Biochemist: The target is the hydrogenase maturation factor HypA from Eubacteriales: MHEMGIVLNMIETVEQIAAENHAEKIGSLVLQIGELSTAIPVYMKECFDMAKEQTILEDAELIIEIIPGNGVCQDCGKVYNIVKSNAKCPRCGSRIWECISGRELLIKEIGVYEA

The starting nanobody is: DVQLVESGGGLVQAGGSLRVSCAASGRTSSINSMGWFRQAPGKEREFVAAIFSGSGSTYYADSVKGRFTISRDSAKNTVYLQMNSLKPEDTAVYYCAAITASRDPDKGGLALRFYWGQGTQVTVSS

Computed backbone of the complex, before any changes:
Amino acid sequence: MHEMGIVLNMIETVEQIAAENHAEKIGSLVLQIGELSTAIPVYMKECFDMAKEQTILEDAELIIEIIPGNGVCQDCGKVYNIVKSNAKCPRCGSRIWECISGRELLIKEIGVYEA
Amino acid sequence: DVQLVESGGGLVQAGGSLRVSCAASGRTSSINSMGWFRQAPGKEREFVAAIFSGSGSTYYADSVKGRFTISRDSAKNTVYLQMNSLKPEDTAVYYCAAITASRDPDKGGLALRFYWGQGTQVTVSS
């Protein structure tokens, strides 16, 4: 699963950071996913819930923030949401656009519980 | 907050070397660690290397161990990634990351927040 590979890499990164900060347990992980990303949020959550077992993240909540998928129309210059518009410019009807946001897959924050 | 600016990317032949740098500005006193991630076309962003401000400890992805070295100039809030023995598969946009640490009473502990740079392109030709 594409999402499982992403999640396993993310957990490894988080565990290394937690070890350097002498964390006993991770309570939360905030992940930013763009709505134009190939990563599907519900699959990310399912993979995370499976992969976190027996790790420092075992009891962690995954919080997913969706970043809007915005593009700029290459014919008229209007900025609009690609997903809501089904990739059709609401001003001129063009389907030619350039992405300005929405392809993110990034860790934003880790919440650490101290003993 | 923290702003990160990468520089030093470019085109280099396989077997060659390149050094990229990342300068941090803004509220840099809370920076706990800085590091590098990379993203090749069609792939997800992956960890490359990190250096921690307090301990000075360094960490590397297995794919770059022995070839890449991360270092820090704390006086300039700048980290460097020295990349030796470069391979075509090292071709990617290299992103600087900084992690800040702060107390978070609502979570009973510590919040570690990530800041990301805009990236610098590294291209390794065969």

How does it sit?

Structural biologist: Every structure and change in binding here is computed, not measured. Numbering is sequential along each chain, without an antibody scheme. CDR3 lies along a target strand, with binder L110, L112 and F114 making backbone hydrogen bonds to target V112, I110 and K108. Binder N32 in CDR1 and F52 and Y59 in CDR2 meet a target helix around E20 and N21, while framework F37 and W116 rest on target T13 and L106.

Biochemist: What do the swaps G109L and L110K do?

Structural biologist: The modelled interface improves. Binder G109 only grazes target V112, whereas leucine covers G111, V112 and Y113. Binder K110 keeps the backbone bond and adds a salt bridge to target E114, although binder K107 loses its bridge to target E109. Either packing or charge pairing could explain the gain. This becomes the reference, the design the next trial builds on.

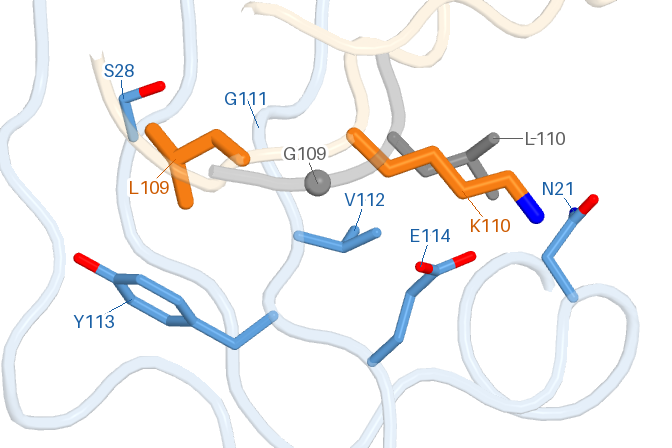
G109L and L110K near target G111, V112, Y113 and E114, with old side chains gray, new ones orange and target residues blue. Throughout, dashed lines are the polar contacts of just the one model drawn; the description keeps to bonds found in a majority of the models.

Biochemist: And K110I with R113E?

Structural biologist: That ranks far lower. The swaps remove the lysine paired with target E114 and reverse a charge beside target K108 and E109. The variant cannot be placed reliably, so its contacts are unknown.

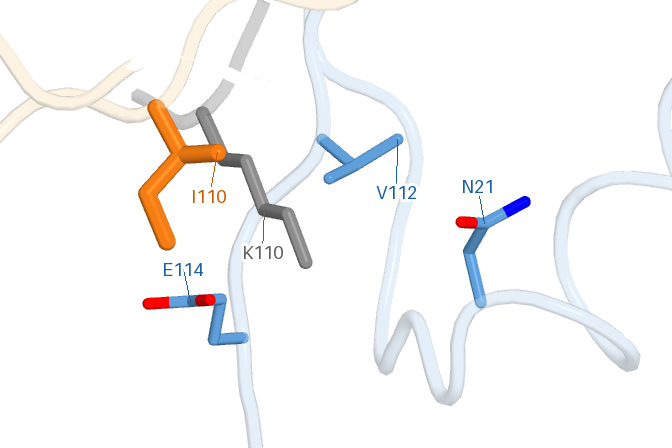
K110I laid onto the reference pose, near target N21, V112 and E114.

Biochemist: What about K110R with A111S?

Structural biologist: Computed binding goes down. Arginine reaches target N21 but lacks the salt bridge to E114, so keeping a charge need not keep its partner. Binder S111 trades packing against target E109 for a hydrogen bond. Either swap could be responsible.

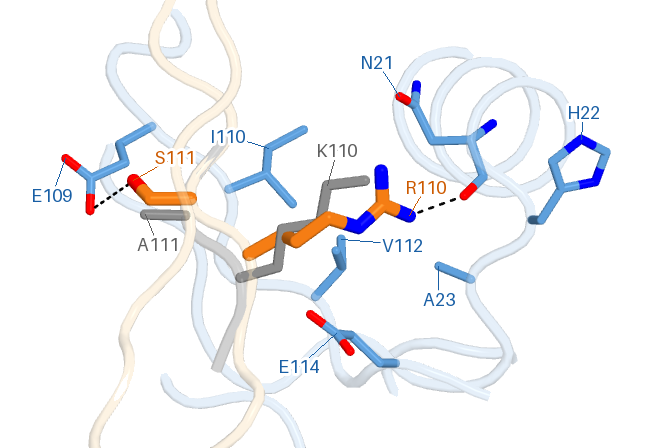
K110R and A111S beside target N21, E109, V112 and E114.

Biochemist: How do L109F, A111H and R113E fare?

Structural biologist: Predicted binding is essentially unchanged, and the reference stays. Phenylalanine covers the same residues as leucine, histidine adds a hydrogen bond to target E109, and binder G108 gains a backbone bond to target E114. These gains may offset repulsion between binder E113 and target E109. R113E is tolerable here, which casts suspicion on K110I in the earlier pair.

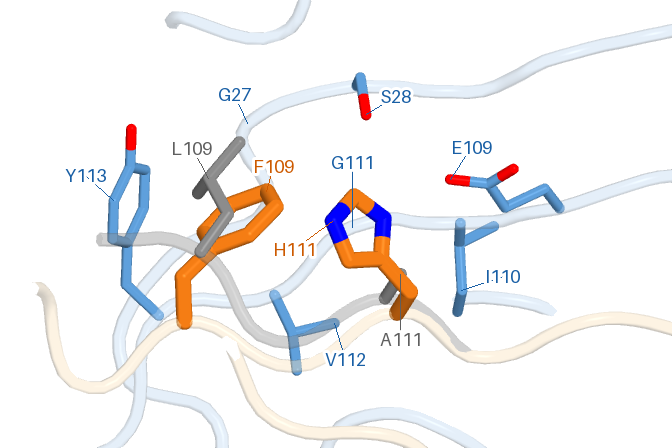
L109F and A111H with target E109, G111, V112 and Y113.

Biochemist: What happens with N32Q and L112W?

Structural biologist: The calculation disfavors them. Binder position 32 loses its hydrogen bond to target N21. Tryptophan keeps leucine's contacts and spreads onto target I17, A18 and A23, but binder K110 stops packing against target V112. The extra bulk may disturb its neighbors.

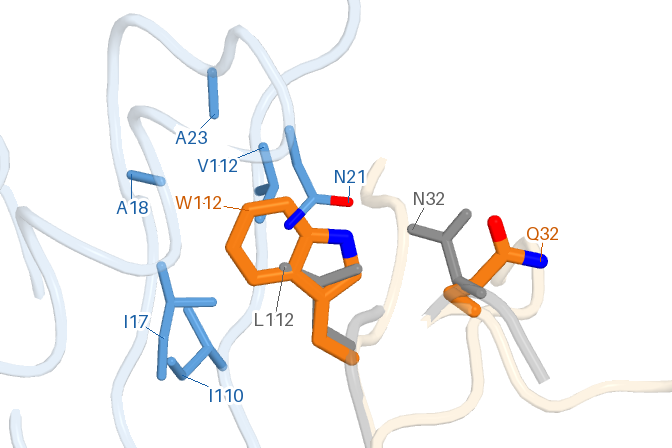
N32Q and L112W among target I17, A18, N21, A23 and V112.

Biochemist: And K110P with R113Q?

Structural biologist: The modelled interface deteriorates sharply, with no dependable pose. Proline has neither the amide hydrogen for backbone pairing with target V112 nor a charge for E114, a plausible cause. Glutamine's effect near target K108 and E109 cannot be separated out.

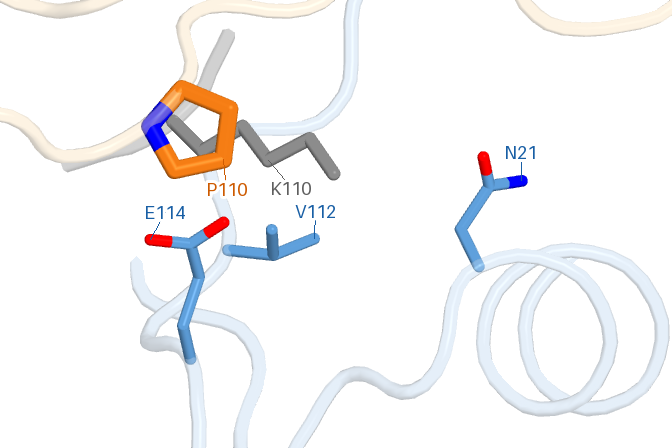
K110P superimposed on the reference pose, with target N21, V112 and E114.

Biochemist: What comes of F52Y and K107T?

Structural biologist: Predicted binding is improved, and both enter the reference. The ring at binder 52 still rests on target E20, and now forms hydrogen bonds to E20 and N21, as a hydroxyl allows. Neither residue at binder 107 holds a steady contact, so tyrosine is the likelier contributor, though it is not tested alone.

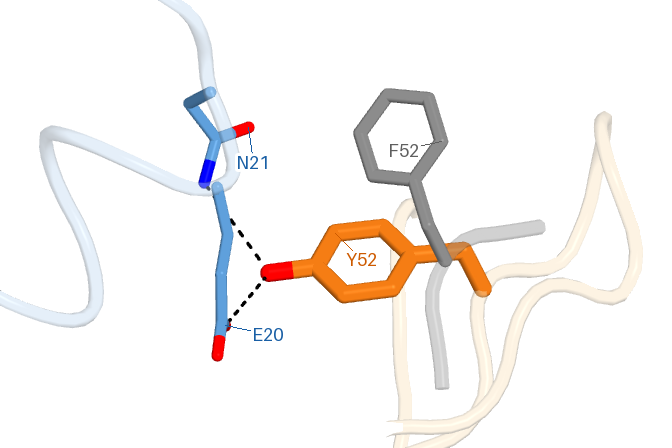
F52Y beside target E20 and N21.

Biochemist: What about Y59N, L109Q and R113L?

Structural biologist: They rank much lower, and their placement is uncertain. In the reference, binder Y59 lies against target E20, binder L109 against target Y113, and binder R113 now forms a salt bridge with target E109. Losing a ring, a nonpolar side chain and a charge together may remove too much support.

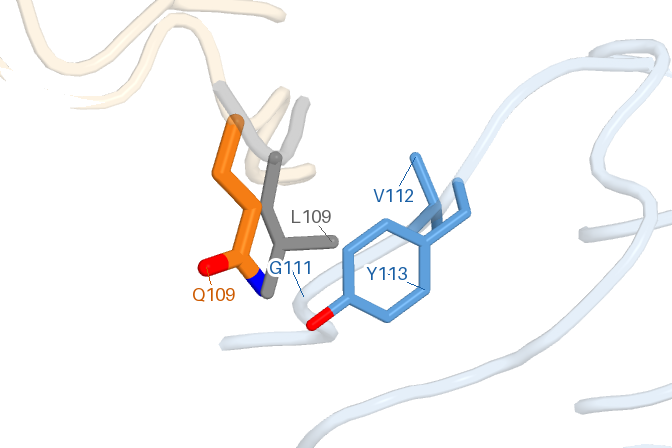
L109Q near target G111, V112 and Y113.

Biochemist: And Y52G, R113K and F114Y?

Structural biologist: Computed binding drops steeply. Glycine gives up tyrosine's hold on target E20 and N21, and lysine only brushes target K108 and E109, without the salt bridge. Binder Y114 keeps phenylalanine's contacts, so the other swaps look more responsible, although its hydroxyl may suit the nonpolar surroundings poorly.

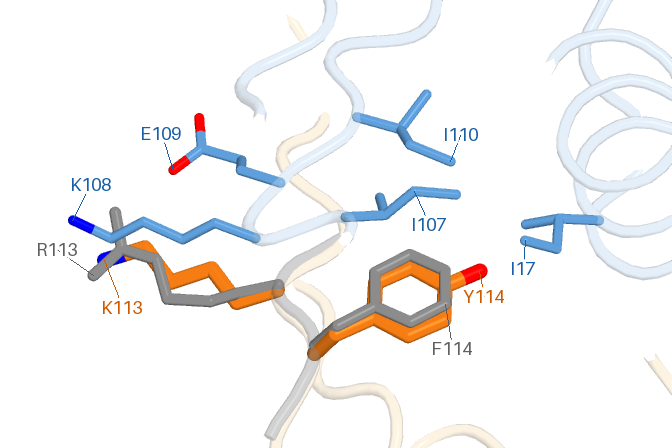
R113K and F114Y with target I17, I107, K108, E109 and I110.

Biochemist: How does Y59G with K110Y do?

Structural biologist: It is strongly disfavored by the calculation. Glycine loses the packing against target E20. Tyrosine at binder 110 keeps the backbone bond to target V112 but no longer engages E114. Both losses could matter.

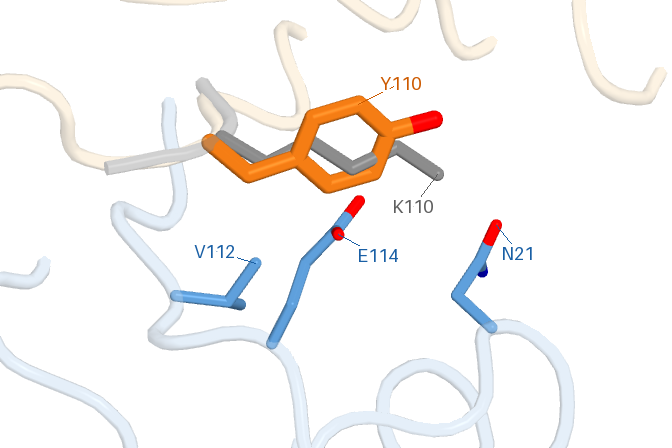
K110Y near target N21, V112 and E114.

Biochemist: What do N32M, T107K and F114L give?

Structural biologist: Computed binding goes up, and all three join the reference. Leucine keeps the backbone bond to target K108 and the packing against I107 and I110, but leaves I17. Methionine loses the hydrogen bond to target N21, and the restored lysine only skims target E61 and Y113. Even the bridge from binder K110 to target E114 disappears. The contacts do not explain this gain.

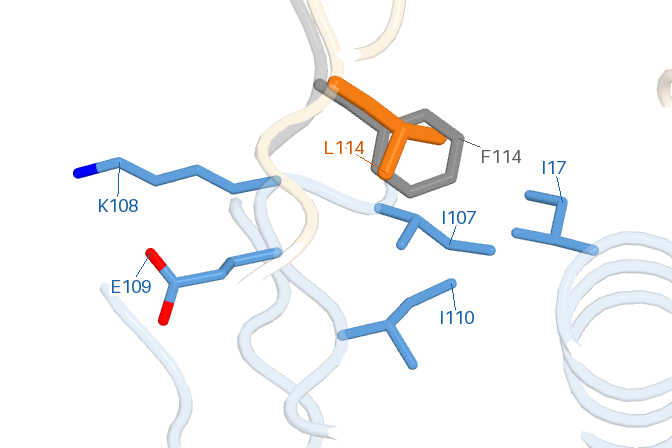
F114L among target I17, I107, K108 and I110.

Biochemist: And I31L with L114I?

Structural biologist: Predicted binding is reduced. Binder 31 has no lasting contact either way. Isoleucine at 114 keeps the backbone bond to target K108 but stops packing against it, perhaps because branching nearer the backbone fits less well.

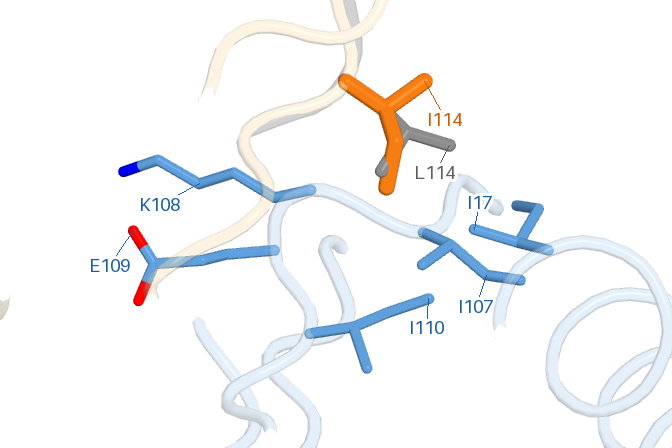
L114I beside target I107, K108 and I110.

Biochemist: What about A50P and L112H?

Structural biologist: The pair ranks far lower, and no trustworthy pose emerges. Binder A50 hardly reaches target E20, but proline could distort the start of CDR2. Histidine puts a polar ring where leucine meets target V112. Both explanations are conjecture.

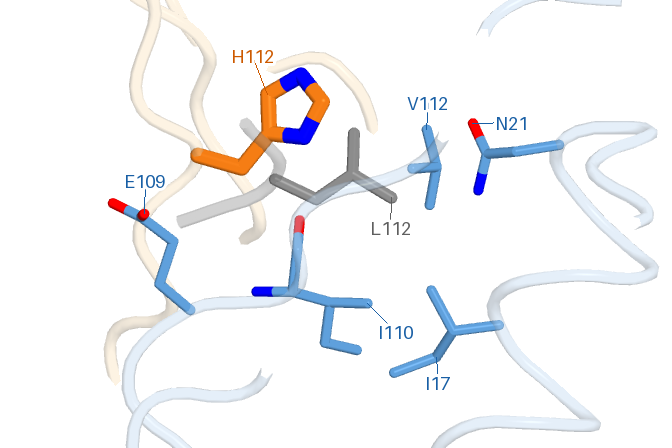
L112H laid onto the reference pose, near target N21, I110 and V112.

Biochemist: How about Y52R with L109V?

Structural biologist: The modelled interface deteriorates markedly. Arginine hydrogen-bonds to target N21 and the backbone of E20, but loses the ring's packing. Valine reaches only target Y113, where leucine also covers G27, G111 and V112. Reduced packing at both sites is a likely cause.

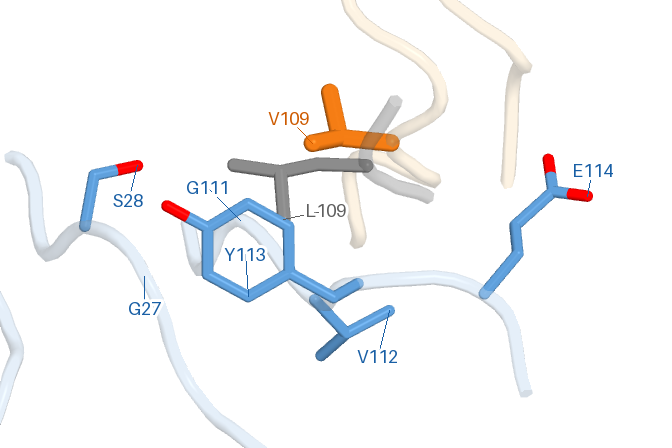
L109V with target G27, G111, V112 and Y113.

Biochemist: And the trial with L109W, L112Y and L114P?

Structural biologist: Predicted binding is greatly reduced. Tryptophan adds contact with target S28 and tyrosine with target N21, but proline loses the backbone bond to target K108 and packs only against I107. Binder Y52 also loses its hydrogen bonds. Broken strand pairing may be the main cost, though the larger rings could contribute.

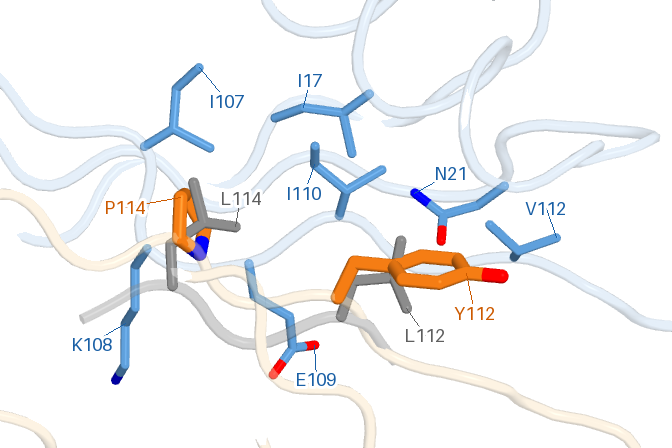
L112Y and L114P with target N21, I107, K108, I110 and V112.

Biochemist: Which design ranks highest overall?

Structural biologist: The one carrying N32M, F52Y, G109L, L110K and F114L, with binder 107 back to lysine. It ranks far above the start, and its interface is confidently predicted.

Its sequence is: DVQLVESGGGLVQAGGSLRVSCAASGRTSSIMSMGWFRQAPGKEREFVAAIYSGSGSTYYADSVKGRFTISRDSAKNTVYLQMNSLKPEDTAVYYCAAITASRDPDKGLKALRLYWGQGTQVTVSS

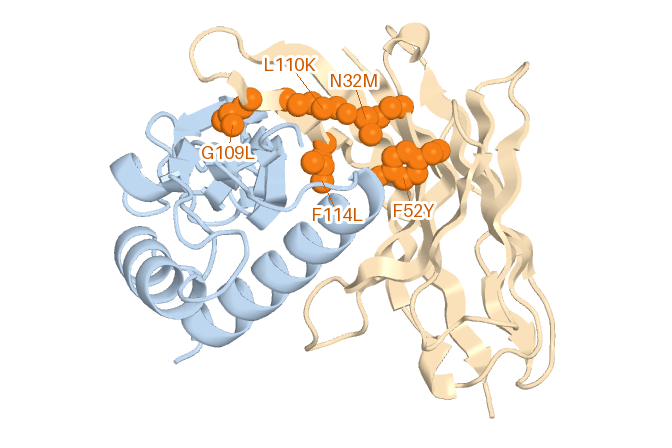
The final complex, with the target pale blue, the binder pale orange and side chains that differ from the start as orange spheres.

Biochemist: So what does this target want from a binder?

Structural biologist: The predictions favor a CDR3 whose backbone at 110, 112 and 114 pairs with target V112, I110 and K108. They favor leucine at binder 112 and 114, lysine at 110 near target E114, and leucine, or perhaps phenylalanine, at binder 109 to cover target G111 through Y113. At the helix, they favor tyrosines at binder 52 and 59 against target E20, with the former also hydrogen-bonding to E20 and N21. Binder F37, I99, R103 and W116 add contacts but are never varied.

The calculations argue against proline in the paired strand, stripping away the CDR2 rings, and small or polar residues at binder 109. Bigger side chains offer no assured benefit, even when they touch more of the target. Since every trial combines swaps, each single-position preference remains an inference.